A phenylalanine at the very end of the target chain is the landmark of this site, and in the starting model, binder side chains crowd around its ring. The target is the B5 domain of the phenylalanine–tRNA ligase beta subunit from Mycoplasmopsis pulmonis, and the binder is a nanobody. All structures and outcomes here are computed predictions, with nothing measured at the bench.

Target sequence: DKKESFNFVWEDLNKFLNTDVKKMPHFNRVLKSLNILGFEFKDNKVYLPTYRHDIEHVQDILEEFLRFYGYENLVF

Starting nanobody: QLQLVESGGGLVQAGGSLRLSCTASGSTLLMGWFRQGPGKEREFVAVIFVSSGRTYYVDSVKGRFTISRDNAKNTLYLQMNSLKSEDTAVYYCAAKDLSDLAQGYWGKGTRVTVSS

Computed backbone of the complex, before any changes:
Amino acid sequence: DKKESFNFVWEDLNKFLNTDVKKMPHFNRVLKSLNILGFEFKDNKVYLPTYRHDIEHVQDILEEFLRFYGYENLVF
Amino acid sequence: QLQLVESGGGLVQAGGSLRLSCTASGSTLLMGWFRQGPGKEREFVAVIFVSSGRTYYVDSVKGRFTISRDNAKNTLYLQMNSLKSEDTAVYYCAAKDLSDLAQGYWGKGTRVTVSS
């Protein structure tokens, strides 16, 4: 089963969130939620669920992360 | 340096509607609205991702508020319907700049007062 993938490290999100995302409270809970949906993060890549054709860029991963984390936690 | 200018605040009766505007001086990655009610901490209201067009709302405003953007005018809107006294707050426009993704920007805010 081939999943589409693109280059991704969690550090790519740090600049959007102005923090080290892997050290945010509840990061592991959000990661587990994404894994359940079929996302896989390994080898400096994100592998996408086969039904998600709308995910093409780092910003799309940011959107998915924030959906589970909570948009009220956005830092501007 | 990105500048954000809000307008559209005012006094409105409960059940009424109001539309806020925010004009950005440059390109943005994402834009949003936050609000701070009397004696409360600032809270998230809504966000729009400029590239995808996707929008997200805090639960308390879903179905009543609509965030949108006019790309040609580089202007963010918040249409607020069925207003409640609990919506009384200073509403702030916020954005992240494409040229410096660590940089976040805030407007000075526009006051919305919902009278019973």
């Amino acid at each position: 089963d081939k999943k589409e993938s693109f280059n991704f490290v969690w550090e790519d999100l740090n600049k959007f969130l102005n923090t080290d995302v892997k050290k945010m409270p509840h990061f592991n809970r959000v990661l587990k939620s994404l894994n359940i949906l079929g996302f896989e993060f390994k080898d400096n890549k994100v592998y996408l669920p086969t039904y998600r054709h709308d995910i093409e860029h780092v910003q799309d991963i940011l959107e998915e992360f924030l959906r589970f984390y909570g948009y009220e936690n956005l830092v501007f | 340096q990105l500048q954000l200018v809000e307008s559209g605040g005012g006094l409105v009766q409960a059940g009424g509607s109001l539309r806020l505007s925010c004009t950005a001086s440059g390109s943005t990655l994402l834009m949003g609205w936050f609000r701070q009610g009397p004696g409360k901490e600032r809270e998230f209201v809504a966000v729009i991702f400029v590239s995808s067009g996707r929008t997200y709302y805090v639960d308390s405003v879903k179905g009543r508020f609509t965030i949108s953007r006019d790309n040609a005018k580089n202007t963010l809107y918040l249409q607020m319907n069925s207003l409640k006294s609990e919506d009384t707050a200073v509403y702030y426009c916020a954005a992240k700049d494409l040229s410096d993704l660590a940089q976040g920007y805030w407007g000075k805010g526009t006051r919305v007062t919902v009278s019973s």

Numbering is sequential along each chain and follows no antibody scheme. The target's terminal Phe76 touches binder Leu30, Phe34, Ala94, Lys96 and Trp106. Nearby, the target offers hydrophobic Phe16, Leu62, Tyr71 and Leu74, along with acidic Asp54, Glu56, Asp60, Glu63 and Glu64. Each mutant is made from and compared with the parent, the best design so far.

## Arginine at 51

What does S51R do?

Result: Predicted affinity increases, and the mutant becomes the parent. Binder Ser51 has no steady contact with the target. Arginine, longer and positively charged, forms salt bridges with target Glu56 and Asp60 and rests against His57. These gains apparently outweigh a lost hydrogen bond between binder Lys96 and the backbone of target Val75.

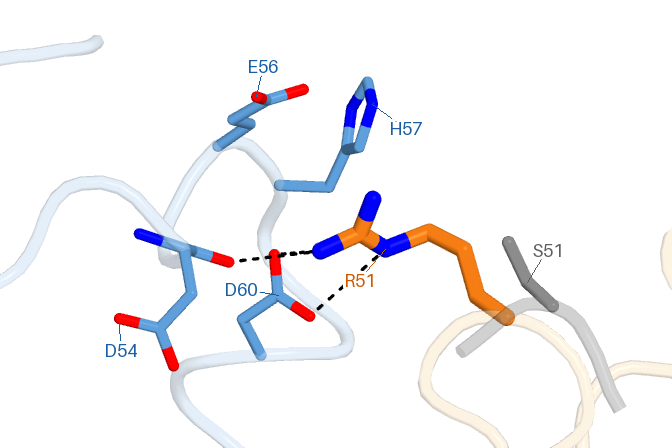
S51R, with the old side chain in gray, the new one in orange, and target Asp54, Glu56, His57 and Asp60 in blue. These views use one predicted model apiece and draw its polar contacts as dashes; a bond that most other predictions lack is treated as absent in the text.

## Proline at 49

How does F49P fare?

Result: Predicted affinity decreases. Proline still touches target Glu63 and Tyr71, as the phenylalanine does, but neighboring contacts shift. Binder Arg54 loses its salt bridge to target Glu63, and binder Tyr56 its hydrogen bond to target Tyr71. Proline's small ring and restricted backbone may unsettle the surrounding surface.

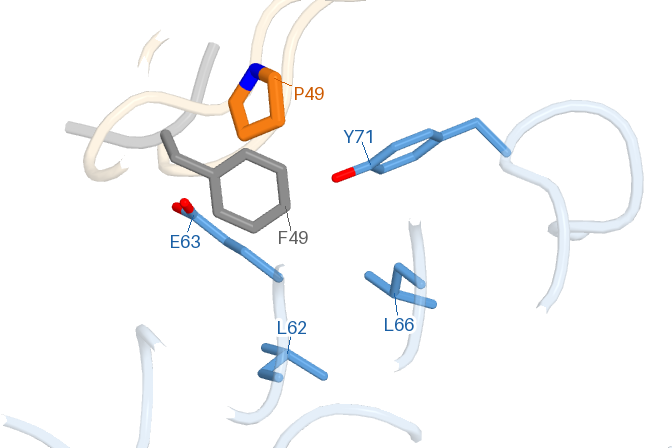
F49P beside target Leu62, Glu63, Leu66 and Tyr71.

## Leucine at 96

What follows from K96L?

Result: Predicted affinity is about the same, so the parent keeps lysine. Leucine preserves the contact with target Phe76 but gives up those with Phe16 and Asn18. Positive charge therefore seems dispensable here, with leucine perhaps standing in for lysine's hydrocarbon stem.

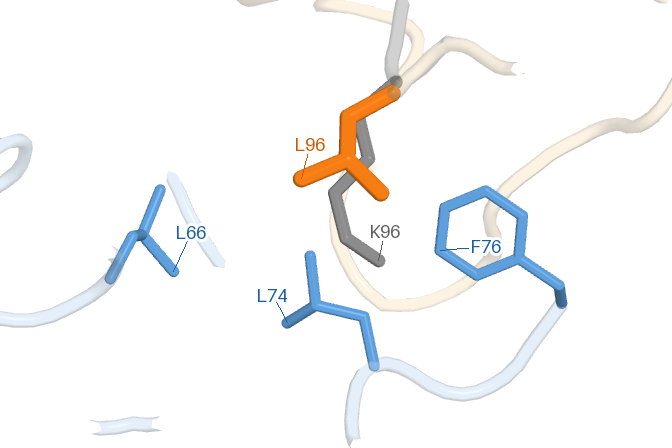
K96L near target Leu66, Leu74 and Phe76, with the old binder laid onto the new pose.

## Lysine at 49

What happens with F49K?

Result: Predicted affinity decreases sharply. The parent's ring lies against target Glu63 and Tyr71, whereas the mutant cannot be placed reliably on the target. Lysine could in principle pair with the glutamate, but a flexible, charged chain is probably a poor substitute for a broad aromatic face.

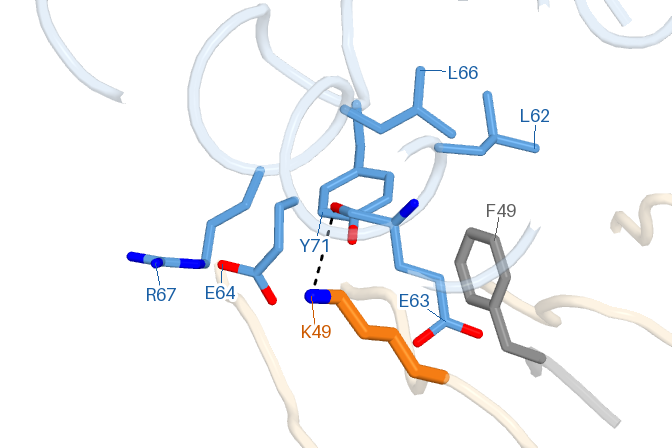
F49K with target Leu62, Glu63, Glu64, Leu66, Arg67 and Tyr71.

## Aspartates at 29 and 49

How do L29D and F49D perform together?

Result: The pair decreases predicted affinity. In the parent, Leu29 touches target Phe16 and Gln59, and Phe49 touches target Glu63 and Tyr71. The mutant's binding position is uncertain. Putting negative charges on hydrophobic contacts beside an acidic patch is plausibly costly, though the two edits cannot be judged separately.

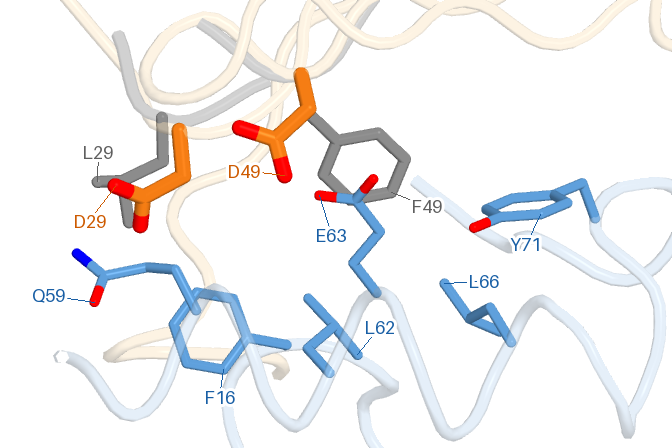
L29D and F49D laid onto the parent's pose, near target Phe16, Gln59, Glu63 and Tyr71.

## Arginine at 52

What is the effect of S52R?

Result: Predicted affinity increases, and the edit is carried forward. Serine makes a hydrogen bond to target Glu63, while arginine forms salt bridges with target Asp54, Asp60, Glu63 and Glu64. It also sits near the target's own Arg52, and binder Arg54 loses its bridge to target Glu63. The surrounding acids seem to more than compensate for both costs.

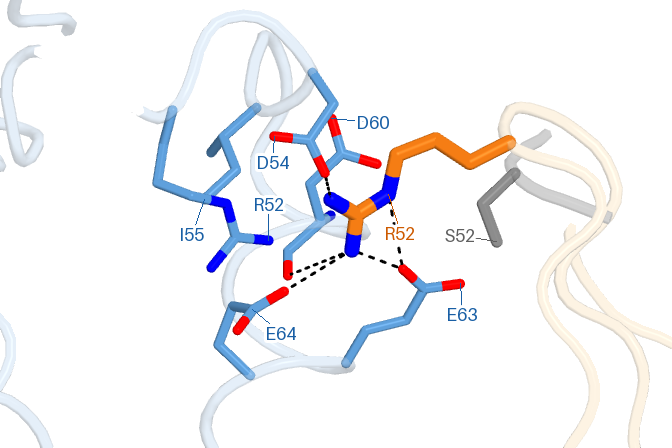
S52R among target Arg52, Asp54, Asp60, Glu63 and Glu64.

## Aspartate at 95

Where does A95D lead?

Result: It leads to a decrease in predicted affinity. Alanine and aspartate both only graze target Phe76, so the contacts do not explain the loss. The charge may sit poorly within the nanobody itself.

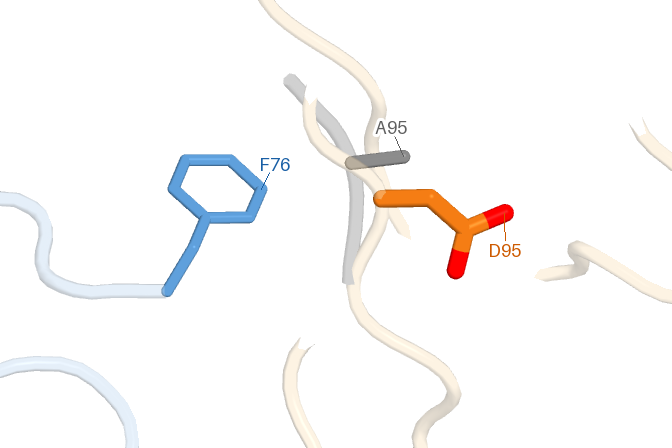
A95D next to target Phe76.

## Threonine at 97

What does D97T do?

Result: Predicted affinity is essentially unchanged, and the parent stands. Neither aspartate nor threonine makes lasting contact with the target from here, which fits the neutral outcome.

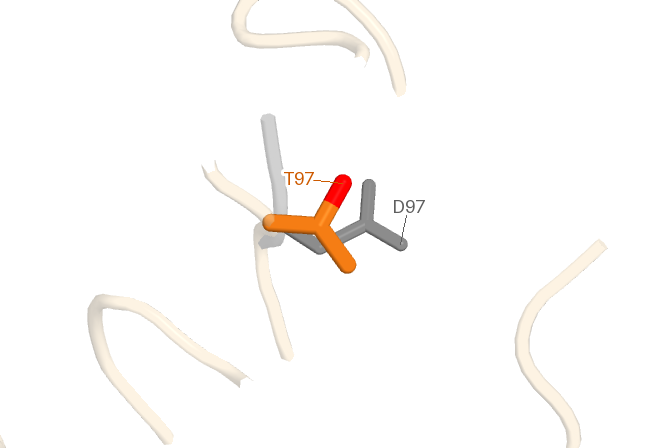
D97T, with no target residue close enough to draw.

## Aspartate at 101

How does L101D fare?

Result: This mutant increases predicted affinity and becomes the parent. Leucine lies against target Lys15 and Phe16, while aspartate only brushes Lys15, without a salt bridge. The benefit may be indirect: the backbone of binder Asp100 gains a hydrogen bond to target Lys15, binder Tyr56 gains one to target Glu63, and binder Leu29 meets target Gln59.

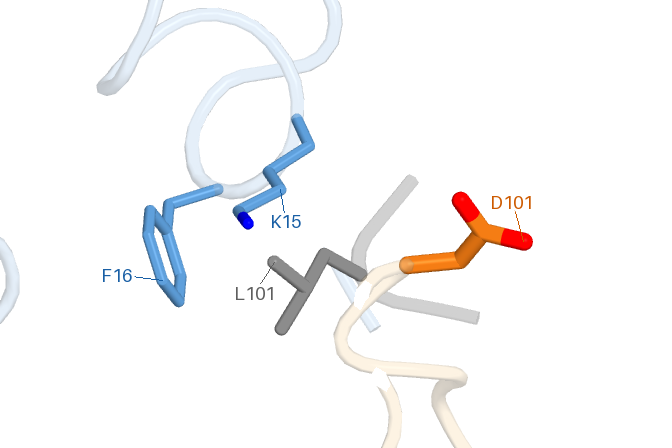
L101D beside target Lys15 and Phe16.

## Glutamate at 99

What comes of S99E?

Result: Predicted affinity decreases. Neither side chain holds a contact with the target, but the surroundings change. Binder Asp101 gains a salt bridge to target Lys15, while binder Asp100 loses its backbone hydrogen bond to that lysine and binder Phe49 parts from target Leu62. The exchange may be a net loss despite the new bridge.

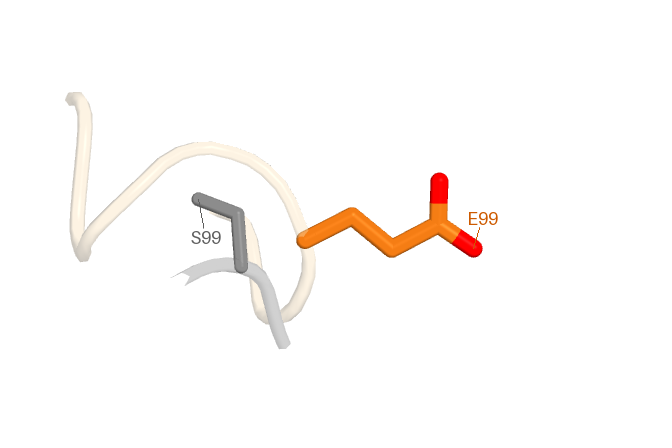
S99E, with no target residue near enough to show.

## Histidine at 49, tyrosine at 52

What do F49H and R52Y do in combination?

Result: There is a large decrease in predicted affinity, and no dependable model of the complex emerges. One edit puts a smaller, more polar ring where phenylalanine meets target Leu62, Glu63, Tyr71 and Leu74. The other removes the charge that pairs with target Asp54, Asp60, Glu63 and Glu64. Either or both could be responsible.

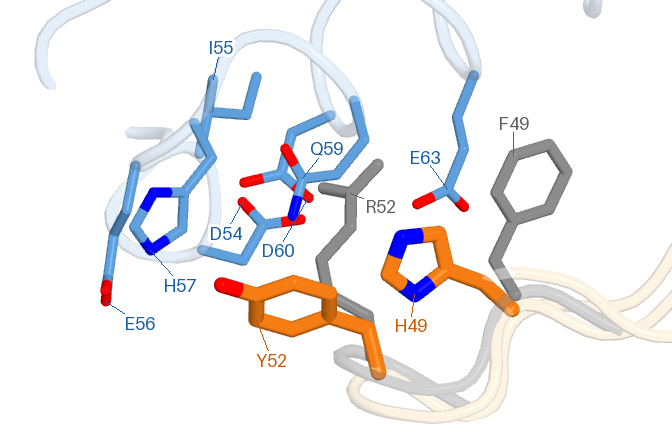
F49H and R52Y laid onto the parent's pose, near target Asp54, Glu56, Asp60 and Glu63.

## Tyrosine at 94

How does the design respond to A94Y?

Result: Predicted affinity decreases steeply. Alanine touches target Phe76, whereas tyrosine meets target Leu74 and Val75 and hydrogen bonds to the Leu74 backbone. Binder Leu30 also loses touch with Phe76. The bulky side chain probably takes up room that the target's terminal ring needs.

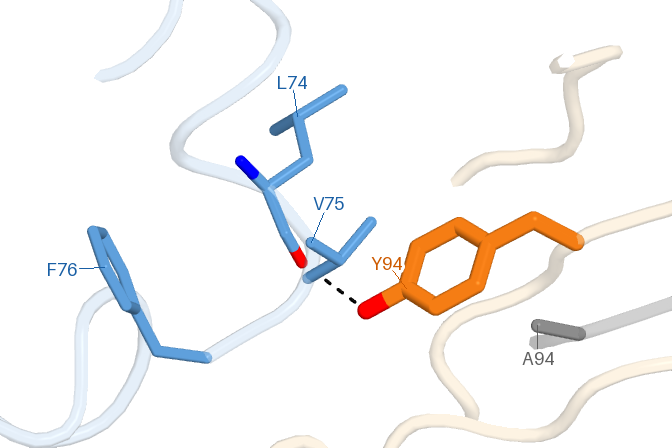
A94Y with target Leu74, Val75 and Phe76.

## Phenylalanine at 94

And what about A94F?

Result: This edit also greatly decreases predicted affinity. The new ring contacts target Leu74 instead of Phe76, and again binder Leu30 loses target Phe76 while binder Phe49 loses target Leu62. Since phenylalanine lacks tyrosine's hydroxyl, size is the likely shared problem.

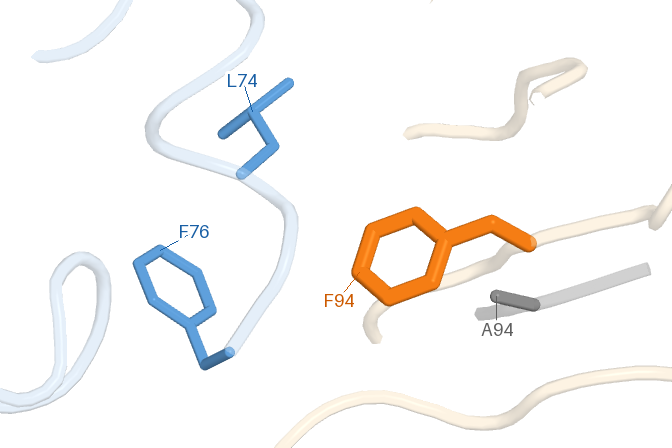
A94F with target Leu74 and Phe76.

## Glutamate at 56

What does Y56E bring?

Result: Predicted affinity decreases. Binder Tyr56 hydrogen bonds to target Glu63 and Tyr71. Glutamate still touches Tyr71 but makes neither bond, and binder Arg54 loses its salt bridge to target Asp54. Trading a hydrogen bond donor for a negative charge probably suits this acidic surface poorly.

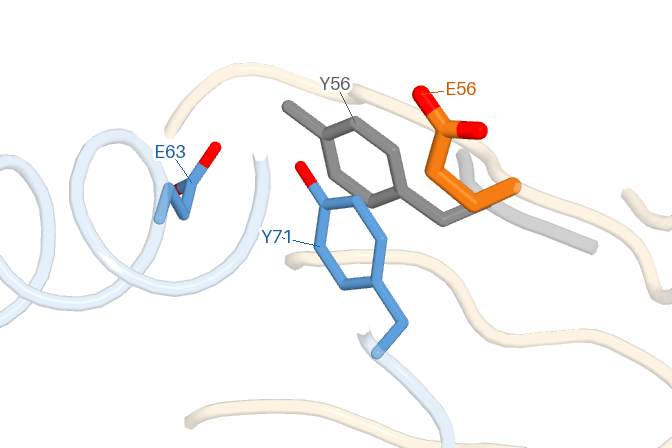
Y56E beside target Glu63 and Tyr71.

## Valine at 96

How does K96V turn out?

Result: Predicted affinity decreases by a wide margin. The parent's lysine lies against target Phe16 and Phe76 and hydrogen bonds to the Val75 backbone, while the mutant has no reliable placement. Leucine is tolerated here in an earlier parent, so valine's short, beta-branched shape is a likelier cause than the lost charge.

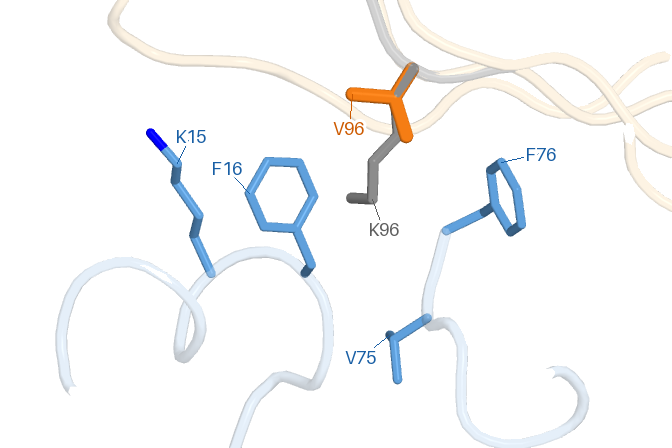
K96V laid onto the parent's pose, near target Lys15, Phe16, Val75 and Phe76.

## Isoleucine at 30, alanine at 55

What happens when L30I and T55A come together?

Result: Predicted affinity increases, and both edits are kept. Leucine at 30 touches only target Phe76, while isoleucine also reaches Phe16 and Leu74. Binder position 55 makes no steady target contact before or after. Broader hydrophobic packing is a plausible explanation, but neither edit is tested alone.

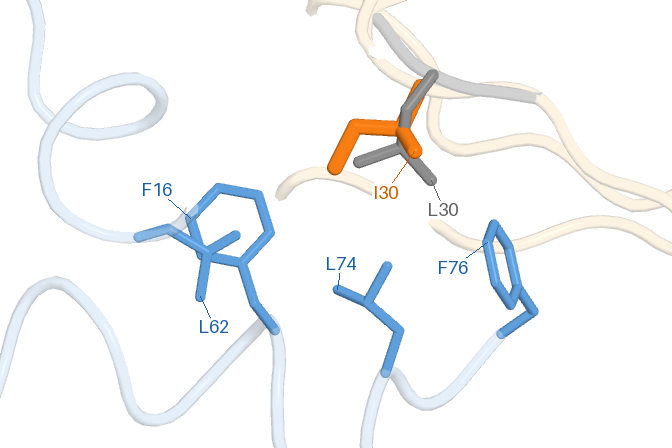
L30I among target Phe16, Leu62, Leu74 and Phe76.

## Serine at 51

What does R51S do in this parent?

Result: Restoring serine decreases predicted affinity, so arginine stays. Serine manages a hydrogen bond to target Asp60. Arginine forms salt bridges with target Glu56 and Asp60, rests on His57 and hydrogen bonds to the Asp54 backbone. Its reach and charge appear to matter even with another arginine beside it.

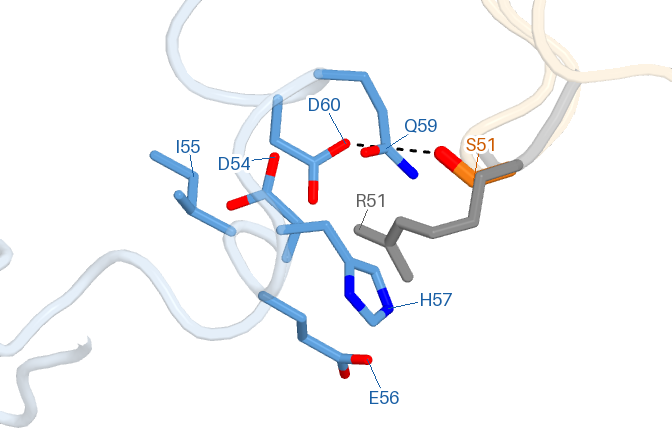
R51S near target Asp54, Glu56, His57 and Asp60.

## What the target wants

The best design carries L30I, S51R, S52R, T55A and L101D. Its predicted affinity is far higher than the starting nanobody's, and its interface is modelled with confidence.

Final nanobody: QLQLVESGGGLVQAGGSLRLSCTASGSTLIMGWFRQGPGKEREFVAVIFVRRGRAYYVDSVKGRFTISRDNAKNTLYLQMNSLKSEDTAVYYCAAKDLSDDAQGYWGKGTRVTVSS

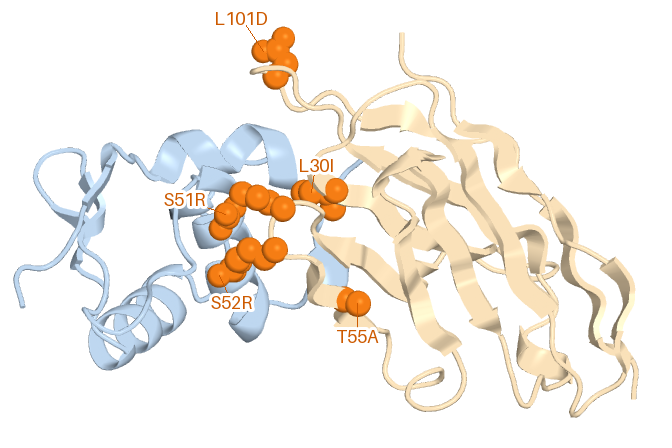
The whole final complex, with the target in pale blue, the binder in pale orange, and side chains that differ from the start as orange spheres.

The predictions favor long, positive side chains facing the target's acidic patch. Arginines at binder positions 51 and 52 together engage target Asp54, Glu56, Asp60, Glu63 and Glu64, and each raises predicted affinity as a single edit. Beside them, the models prefer aromatic residues: phenylalanine at binder position 49 to cover target Leu62, Tyr71 and Leu74, and tyrosine at 56 to lie against target Tyr71 and hydrogen bond to Glu63.

Around target Phe76, the predictions favor a hydrophobic pocket with room for the ring. Binder Ile30, Phe34 and Trp106 line it, along with a small alanine at 94 and a longer side chain at 96, where lysine and leucine perform similarly. Near target Lys15, aspartate is preferred to leucine at binder position 101, possibly through its neighbors' contacts.

On the binder, the predictions argue against aromatic bulk at 94, valine at 96, proline or lysine at 49, and acidic side chains at 56, 95 or 99.